# A nanobody against a REase AHJR-like domain

An arginine projects from a helix of the target, a REase AHJR-like domain-containing protein from a Syntrophomonadaceae bacterium. Aromatic residues lie earlier along that helix, and a strand near the C-terminus completes the site. All structures and binding outcomes below were computed, and none was measured.

Target sequence: MTGFVYYTILCRMIKKYQSQGYEIVTGKHPDYPDDIDHLLHSYRPDLVAHRNGSYLICDVETVETIDMNETIKHWELISNSKYSLDVALPINCYEHARSVAQKHQIQVLNWWKVLI

Starting nanobody: QVQLVESGGGSVQAGGSLRLSCAASGNTSNIIFMGWFRQGPGKEREGVASISSDGRFKYYTDSVKGRFTISQDNAKNTIYLQMNSLKPEDTAMYFCAGVEDTGDGEYQYNLKIYWGRGTQVTVSS

Backbone model:
Amino acid sequence: MTGFVYYTILCRMIKKYQSQGYEIVTGKHPDYPDDIDHLLHSYRPDLVAHRNGSYLICDVETVETIDMNETIKHWELISNSKYSLDVALPINCYEHARSVAQKHQIQVLNWWKVLI
Amino acid sequence: QVQLVESGGGSVQAGGSLRLSCAASGNTSNIIFMGWFRQGPGKEREGVASISSDGRFKYYTDSVKGRFTISQDNAKNTIYLQMNSLKPEDTAMYFCAGVEDTGDGEYQYNLKIYWGRGTQVTVSS
Repeated sequence: MTGFVYYTILCRMIKKYQSQGYEIVTGKHPDYPDDIDHLLHSYRPDLVAHRNGSYLICDVETVETIDMNETIKHWELISNSKYSLDVALPINCYEHARSVAQKHQIQVLNWWKVLI
Repeated sequence: QVQLVESGGGSVQAGGSLRLSCAASGNTSNIIFMGWFRQGPGKEREGVASISSDGRFKYYTDSVKGRFTISQDNAKNTIYLQMNSLKPEDTAMYFCAGVEDTGDGEYQYNLKIYWGRGTQVTVSS
């Protein structure tokens, strides 16, 4: 179930960003390259989208990943960069994830909530 | 509004092959993702393979990589699971799932999962 939910959200976000005029640069989708060293050295985001010189990074989270130290480290890395962070997740995770982001002073541009 | 019907299950000996089909009918235009799950005796239902509606994304659980292939025929609204080199541990009820995008809210997506009734696959030693 976890992989199915994750990839469903990932594919839906690709569709959304493309509809907004973004180009998907890289991510954990097989149609896109998985090498992103030129953006965030060694960190591989779930999605990276680009439009008009601006980069948008979207992390897809699940109930299992919200409290992981690695998730918080990645969010801190993006928050301290020039890039914007979106988070996409199941709606039942949203209030907890928002609380975690607030606790760690993480700037999230958009929260994409998925009822599934 | 969407019905999923599996077929192609059966009994085979280890090393054999089966091809499962899942036909979708009803209002299928908003199906964005389809896949196969399985549930063995005394086990939780687990994802096996999935495919996006445009066919560009395919995912496989590790235990079936190299042996199972998911594919689609969009003209027939049908996905397939080619299962080769079958093992007794592949014995399970196999279920088709489909995800409908029922529409956007502001920064919210409503996705509905439809399930088929399942088709039994039994692999004997």

Numbering is sequential along each chain, with no antibody scheme. Initially, the nanobody's CDR1 and CDR2 faced the helix, while CDR3 reached target R12 and paired backbone to backbone with target K113 and L115. Each mutant was built on the running best and compared with it, and every replacement was in the binder.

## F57→N

F57→N in CDR2 was computed to be unfavorable. The phenylalanine had rested against target Y7, C11, H29 and P30, whereas asparagine reached only I14. Binder R56 also lost its salt bridge to target D31. A small polar group probably covered this largely nonpolar patch poorly.

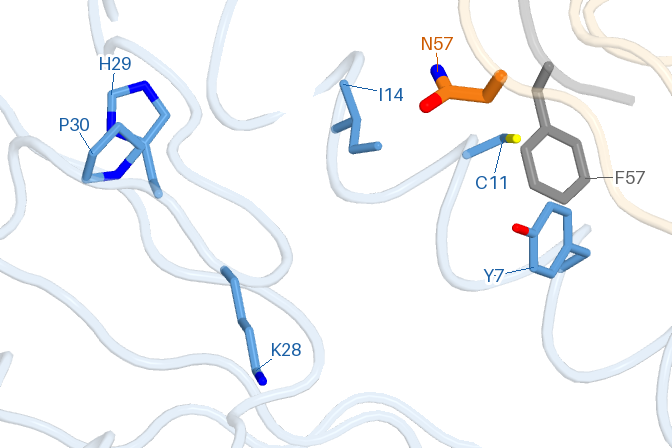
F57→N near target Y7, C11, I14, H29 and P30, with the old side chain gray, the new one orange and target residues blue. In every panel, a dashed line is a polar contact in that particular model; the discussion ignores those that don't recur across predictions.

## L111→A

The computed effect of L111→A in CDR3 was unfavorable. Alanine kept the backbone hydrogen bond to target L115 but gave up leucine's contacts with V114 and I116. This suggested that nonpolar packing mattered alongside strand pairing.

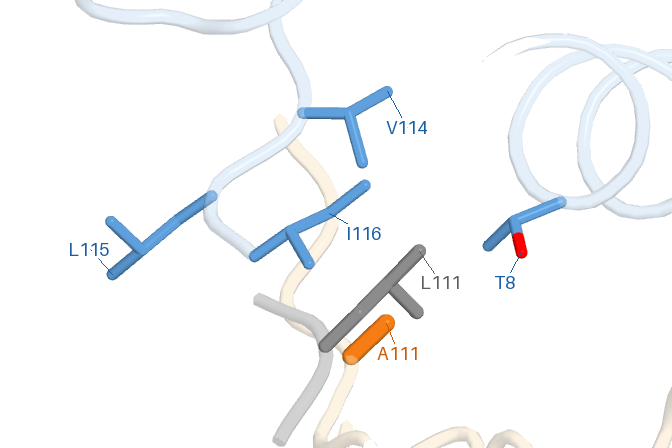
L111→A beside target V114, L115 and I116.

## V99→H

V99→H in CDR3 was computed to be strongly unfavorable. Valine had touched target F4 and T8, but histidine retained only T8. The larger, more polar ring may have fitted poorly against F4.

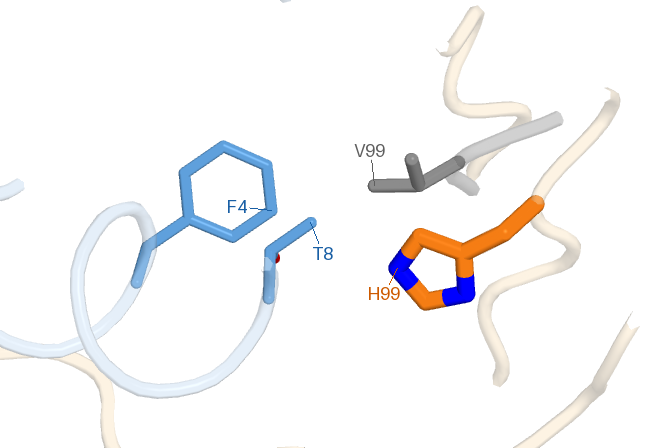
V99→H beside target F4 and T8.

## S52→K

For S52→K in CDR2, the computed outcome was unfavorable. Serine had grazed target C11, and lysine found no stable partner. Farther away, binder D101 and Q108 lost packing against target R12 and I91, respectively. The local contacts did not explain the result.

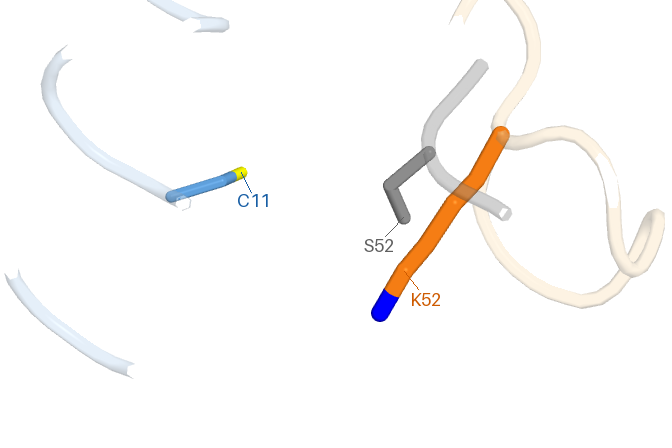
S52→K near target C11.

## F33→V and F57→L

Together, F33→V in CDR1 and F57→L in CDR2 were computed to be favorable, and this mutant became the running best. Valine preserved the ring's contacts with target F4, Y7 and C11. Leucine stayed against Y7 and C11 but left H29 and P30. Binder L57 and S52 both gained backbone hydrogen bonds with target Y7, although R56 lost its salt bridge. Smaller nonpolar groups may have let the loops settle against the helix, but neither replacement was tested alone.

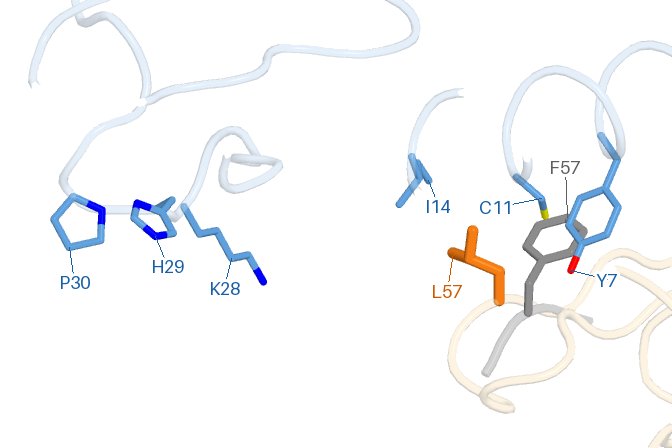
F57→L near target Y7, C11, H29 and P30.

## S50→W

S50→W in CDR2 was computed to be about neutral and was not kept. Serine had touched target Y7, and tryptophan extended to G3 and F4 as well. Covering more of the helix brought no predicted advantage.

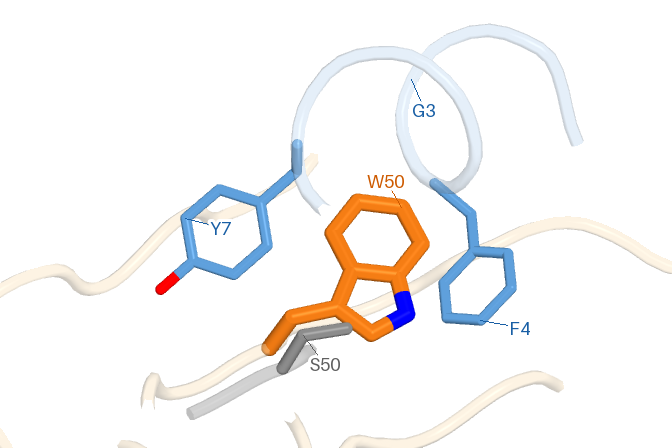
S50→W beside target G3, F4 and Y7.

## V33→F and D101→E

Pairing V33→F with D101→E in CDR3 was computed to be unfavorable. The restored phenylalanine touched target F4 and C11 but missed Y7, which also lost contacts with binder S52 and L57. Glutamate kept the salt bridge to target R12 but not the one aspartate had by then formed with K15. Either disturbance could have been responsible.

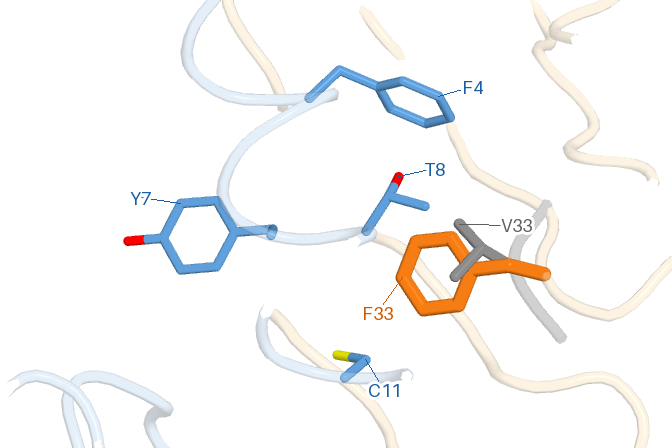
V33→F beside target F4, Y7, T8 and C11.

## Y107→N

Y107→N in CDR3 was computed to be favorable and was carried forward. Tyrosine had lain against target N110 and W112. Asparagine kept the W112 contact and the backbone pairing with K113, and added a hydrogen bond to the backbone of target W111. A short amide seemed to suit this exposed strand edge.

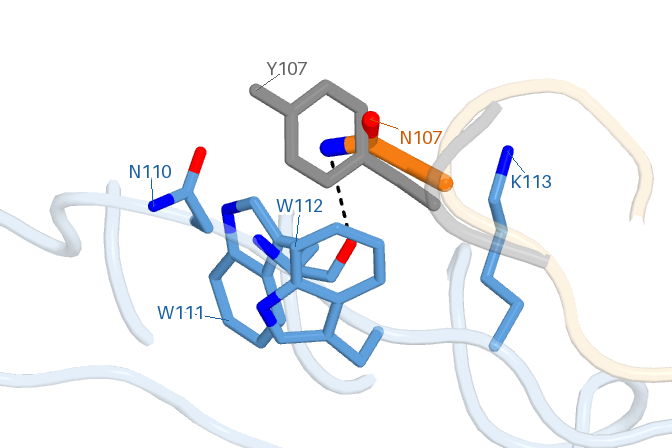
Y107→N beside target N110, W111, W112 and K113.

## L57→Y, D101→E and Y109→W

The combination of L57→Y, D101→E and Y109→W was computed to be strongly unfavorable. Tyrosine at 57 lost target Y7 and C11, keeping only I14, and glutamate again missed K15. In CDR3, tryptophan retained tyrosine's contacts with target R12, M13, K16 and W112 but lost V114. With losses in all three places, no single cause stood out.

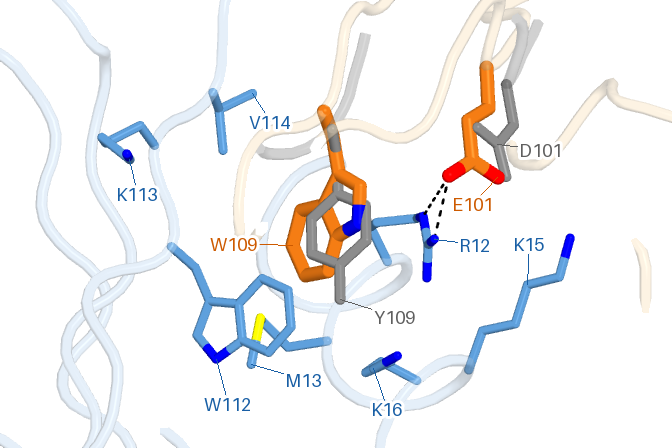
Y109→W and D101→E near target R12, K15, K16, W112 and V114.

## Q108→N

Shortening a CDR3 side chain with Q108→N was computed to be unfavorable. Glutamine had reached target I91 and K113, while asparagine reached only K113. Neighboring binder N107 also lost its hydrogen bond to target W111. Since the amide was conserved, length probably mattered.

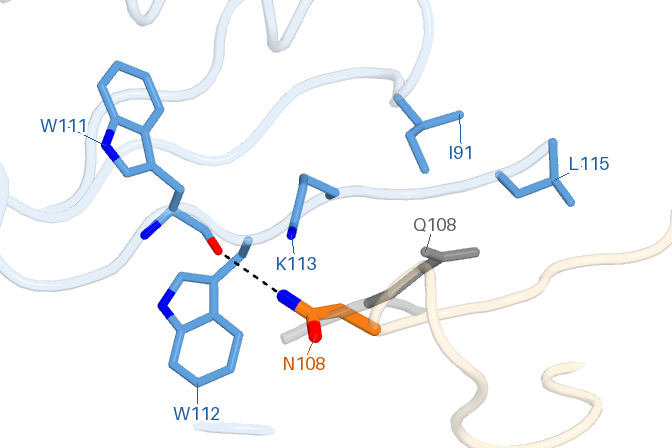
Q108→N near target I91, W111 and K113.

## K58→Q and Y109→D

K58→Q with Y109→D gave a strongly unfavorable computed outcome. The CDR2 lysine had only brushed target Y7, and glutamine made no lasting contact. Aspartate formed salt bridges with target R12 and K16 and stayed against V114, but lost tyrosine's contacts with M13 and W112. Charge pairing may have been a poor substitute for nonpolar packing, although binder V33, S50 and S52 also lost contacts with target Y7.

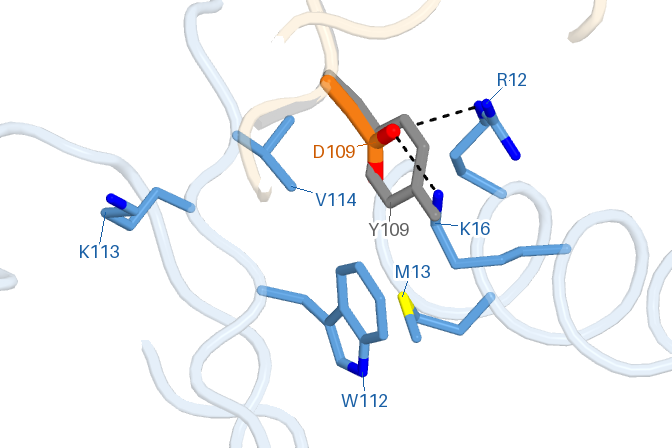
Y109→D among target R12, M13, K16, W112 and V114.

## V33→M, Y109→I and N110→Y

V33→M, Y109→I and N110→Y were jointly computed to be favorable, giving a new running best. Methionine held target F4 and Y7 while releasing C11. Isoleucine gave up M13 and K16 but kept R12, W112, V114 and the strand pairing. Tyrosine at binder 110 leaned against target L115, which asparagine had scarcely reached.

Salt bridges from binder R56 to target D31 and from binder D104 to target K16 returned, while CDR2 lost its backbone hydrogen bonds with Y7. Better nonpolar fit along the strand was a plausible explanation, but the credit belonged to the set.

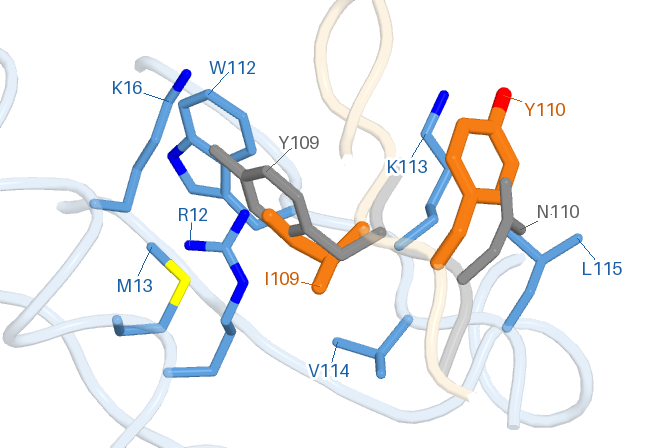
Y109→I and N110→Y beside target R12, W112, V114 and L115.

## G35→R, S50→E and L111→N

Introducing G35→R, S50→E and L111→N was computed to be strongly unfavorable. In CDR1, glycine had hardly touched target F4, whereas arginine hydrogen-bonded to its backbone and to T8. Glutamate, like serine, contacted F4, but binder M33 and F37 lost that ring. Asparagine gained hydrogen bonds to target R12 and L115 while losing leucine's contact with V114. The new polar bonds apparently did not repay the lost packing.

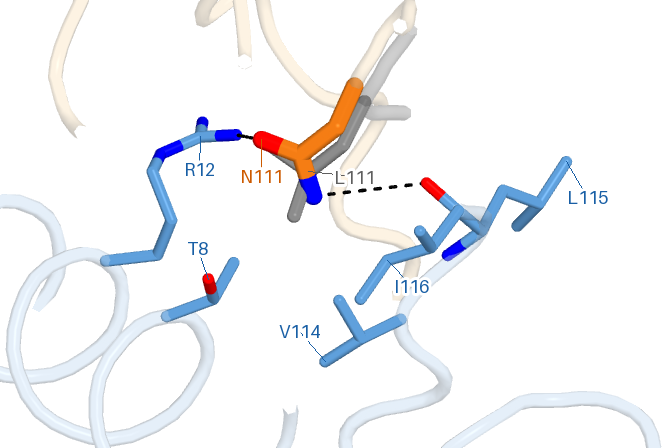
L111→N near target R12, V114, L115 and I116.

## M33→F, R56→Y and I109→W

A mutant carrying M33→F, R56→Y and I109→W was computed to be strongly unfavorable. Phenylalanine added contacts with target T8 and C11, and tryptophan added M13. Tyrosine at 56 traded arginine's salt bridge with target D31 for contact with I14, and binder D101 lost its bridge to target K15. Lost charge pairing or crowding by the rings might have accounted for the decline.

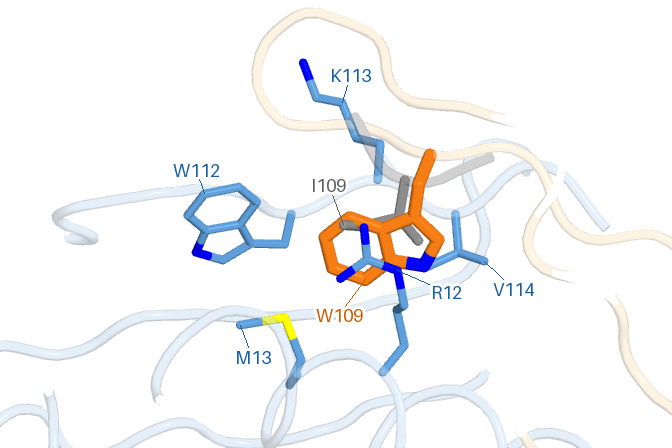
I109→W among target R12, M13, W112 and V114.

## D101→I, N107→Q and I113→F

The computed result of D101→I, N107→Q and I113→F, all in CDR3, was strongly unfavorable. Isoleucine still touched target R12 but could not form aspartate's salt bridges with R12 and K15. Glutamine added contacts with target W111 and W112, and phenylalanine pressed against F4 and I116, which the old isoleucine had only skimmed. The missing charge was a likely cause, though it was not isolated.

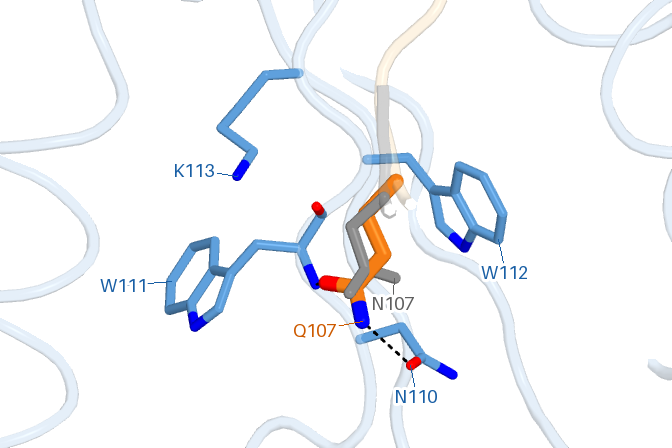
N107→Q beside target N110, W111, W112 and K113.

## D101→E, D104→G and N107→Y

D101→E, D104→G and N107→Y in CDR3 were together computed to be unfavorable. Glutamate once more bridged to target R12 without K15, and glycine abolished the salt bridges from position 104 to R12 and K16. Tyrosine regained packing against target N110 and W112, but it reversed an earlier favorable replacement, so the acids alone could not be blamed.

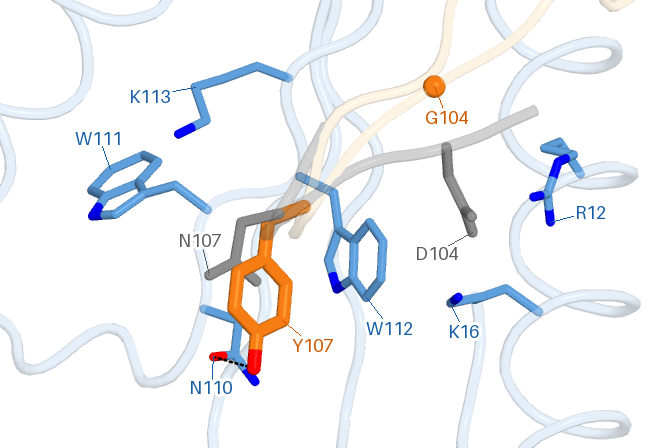
N107→Y and D104→G near target R12, K16, N110 and W112.

## A97→G and D101→N

Combining A97→G and D101→N in CDR3 was computed to be unfavorable. Glycine lost alanine's marginal contact with target F4. Asparagine, close to aspartate in shape, stayed against target R12 but lacked the salt bridges to R12 and K15. This pointed to the charge, although added flexibility from glycine could have contributed.

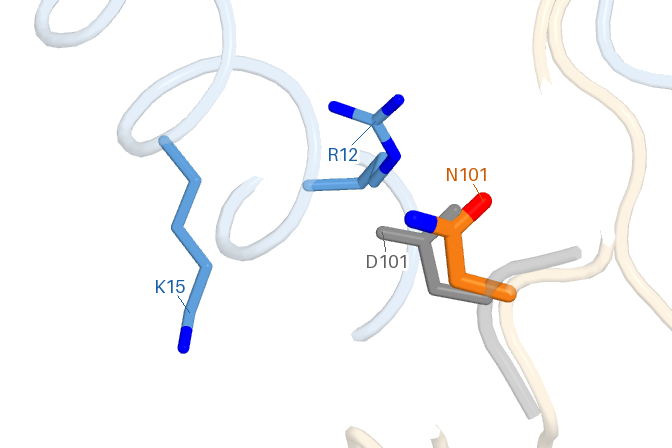
D101→N beside target R12 and K15.

## I113→R

I113→R in CDR3 was computed to make little difference, and the running best stood. Isoleucine had been only loosely in touch with target F4 and I116, and arginine lay against I116. The position appeared peripheral enough to accept a charge.

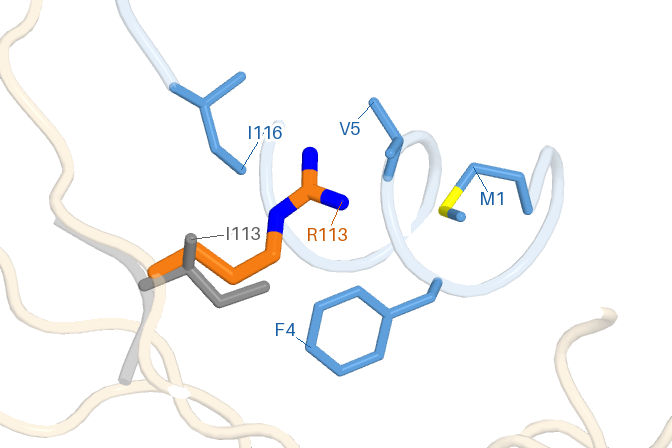
I113→R near target F4 and I116.

## The resulting design

The overall best was the mutant that introduced V33→M, Y109→I and N110→Y. Relative to the start, it carried F33→M, F57→L, Y107→N, Y109→I and N110→Y. Its computed binding was far more favorable, and its interface was predicted with confidence.

Final nanobody: QVQLVESGGGSVQAGGSLRLSCAASGNTSNIIMMGWFRQGPGKEREGVASISSDGRLKYYTDSVKGRFTISQDNAKNTIYLQMNSLKPEDTAMYFCAGVEDTGDGENQIYLKIYWGRGTQVTVSS

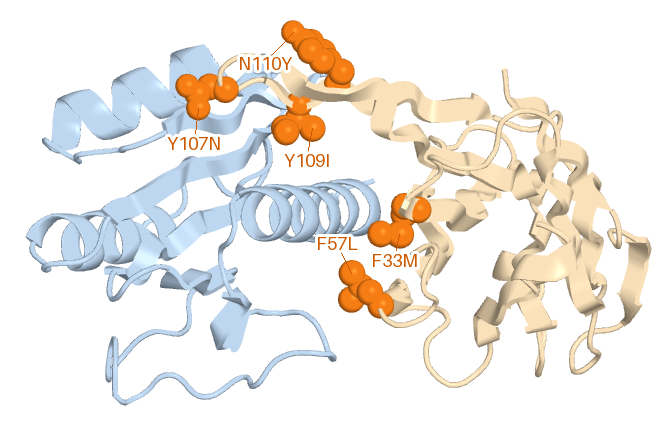
The whole final complex, with the target pale blue, the binder pale orange and side chains that differ from the start as orange spheres.

## What the predictions favored

Against target F4, Y7, T8 and C11, the predictions favored nonpolar side chains of modest size: valine or methionine at binder 33, leucine at 57 and valine at 99. Asparagine at 57, histidine at 99 and lysine at nearby 52 were each unfavorable.

Facing target R12, K15 and K16, they favored keeping binder D101 and D104. Every mutant that lengthened or neutralized D101 fared worse, though each carried other replacements too.

Along the target strand, they favored backbone pairing through binder 107, 109 and 111, supported by a short amide at 107, glutamine at 108 and leucine at 111. The best design also placed isoleucine at 109 against target W112 and V114, and tyrosine at 110 against target L115. Shortening 108 or 111 was unfavorable, and tryptophan or aspartate at 109 appeared only in strongly unfavorable combinations. Overall, the predictions favored compact nonpolar packing and well-placed charges over added bulk or polar bonds gained at the expense of that packing.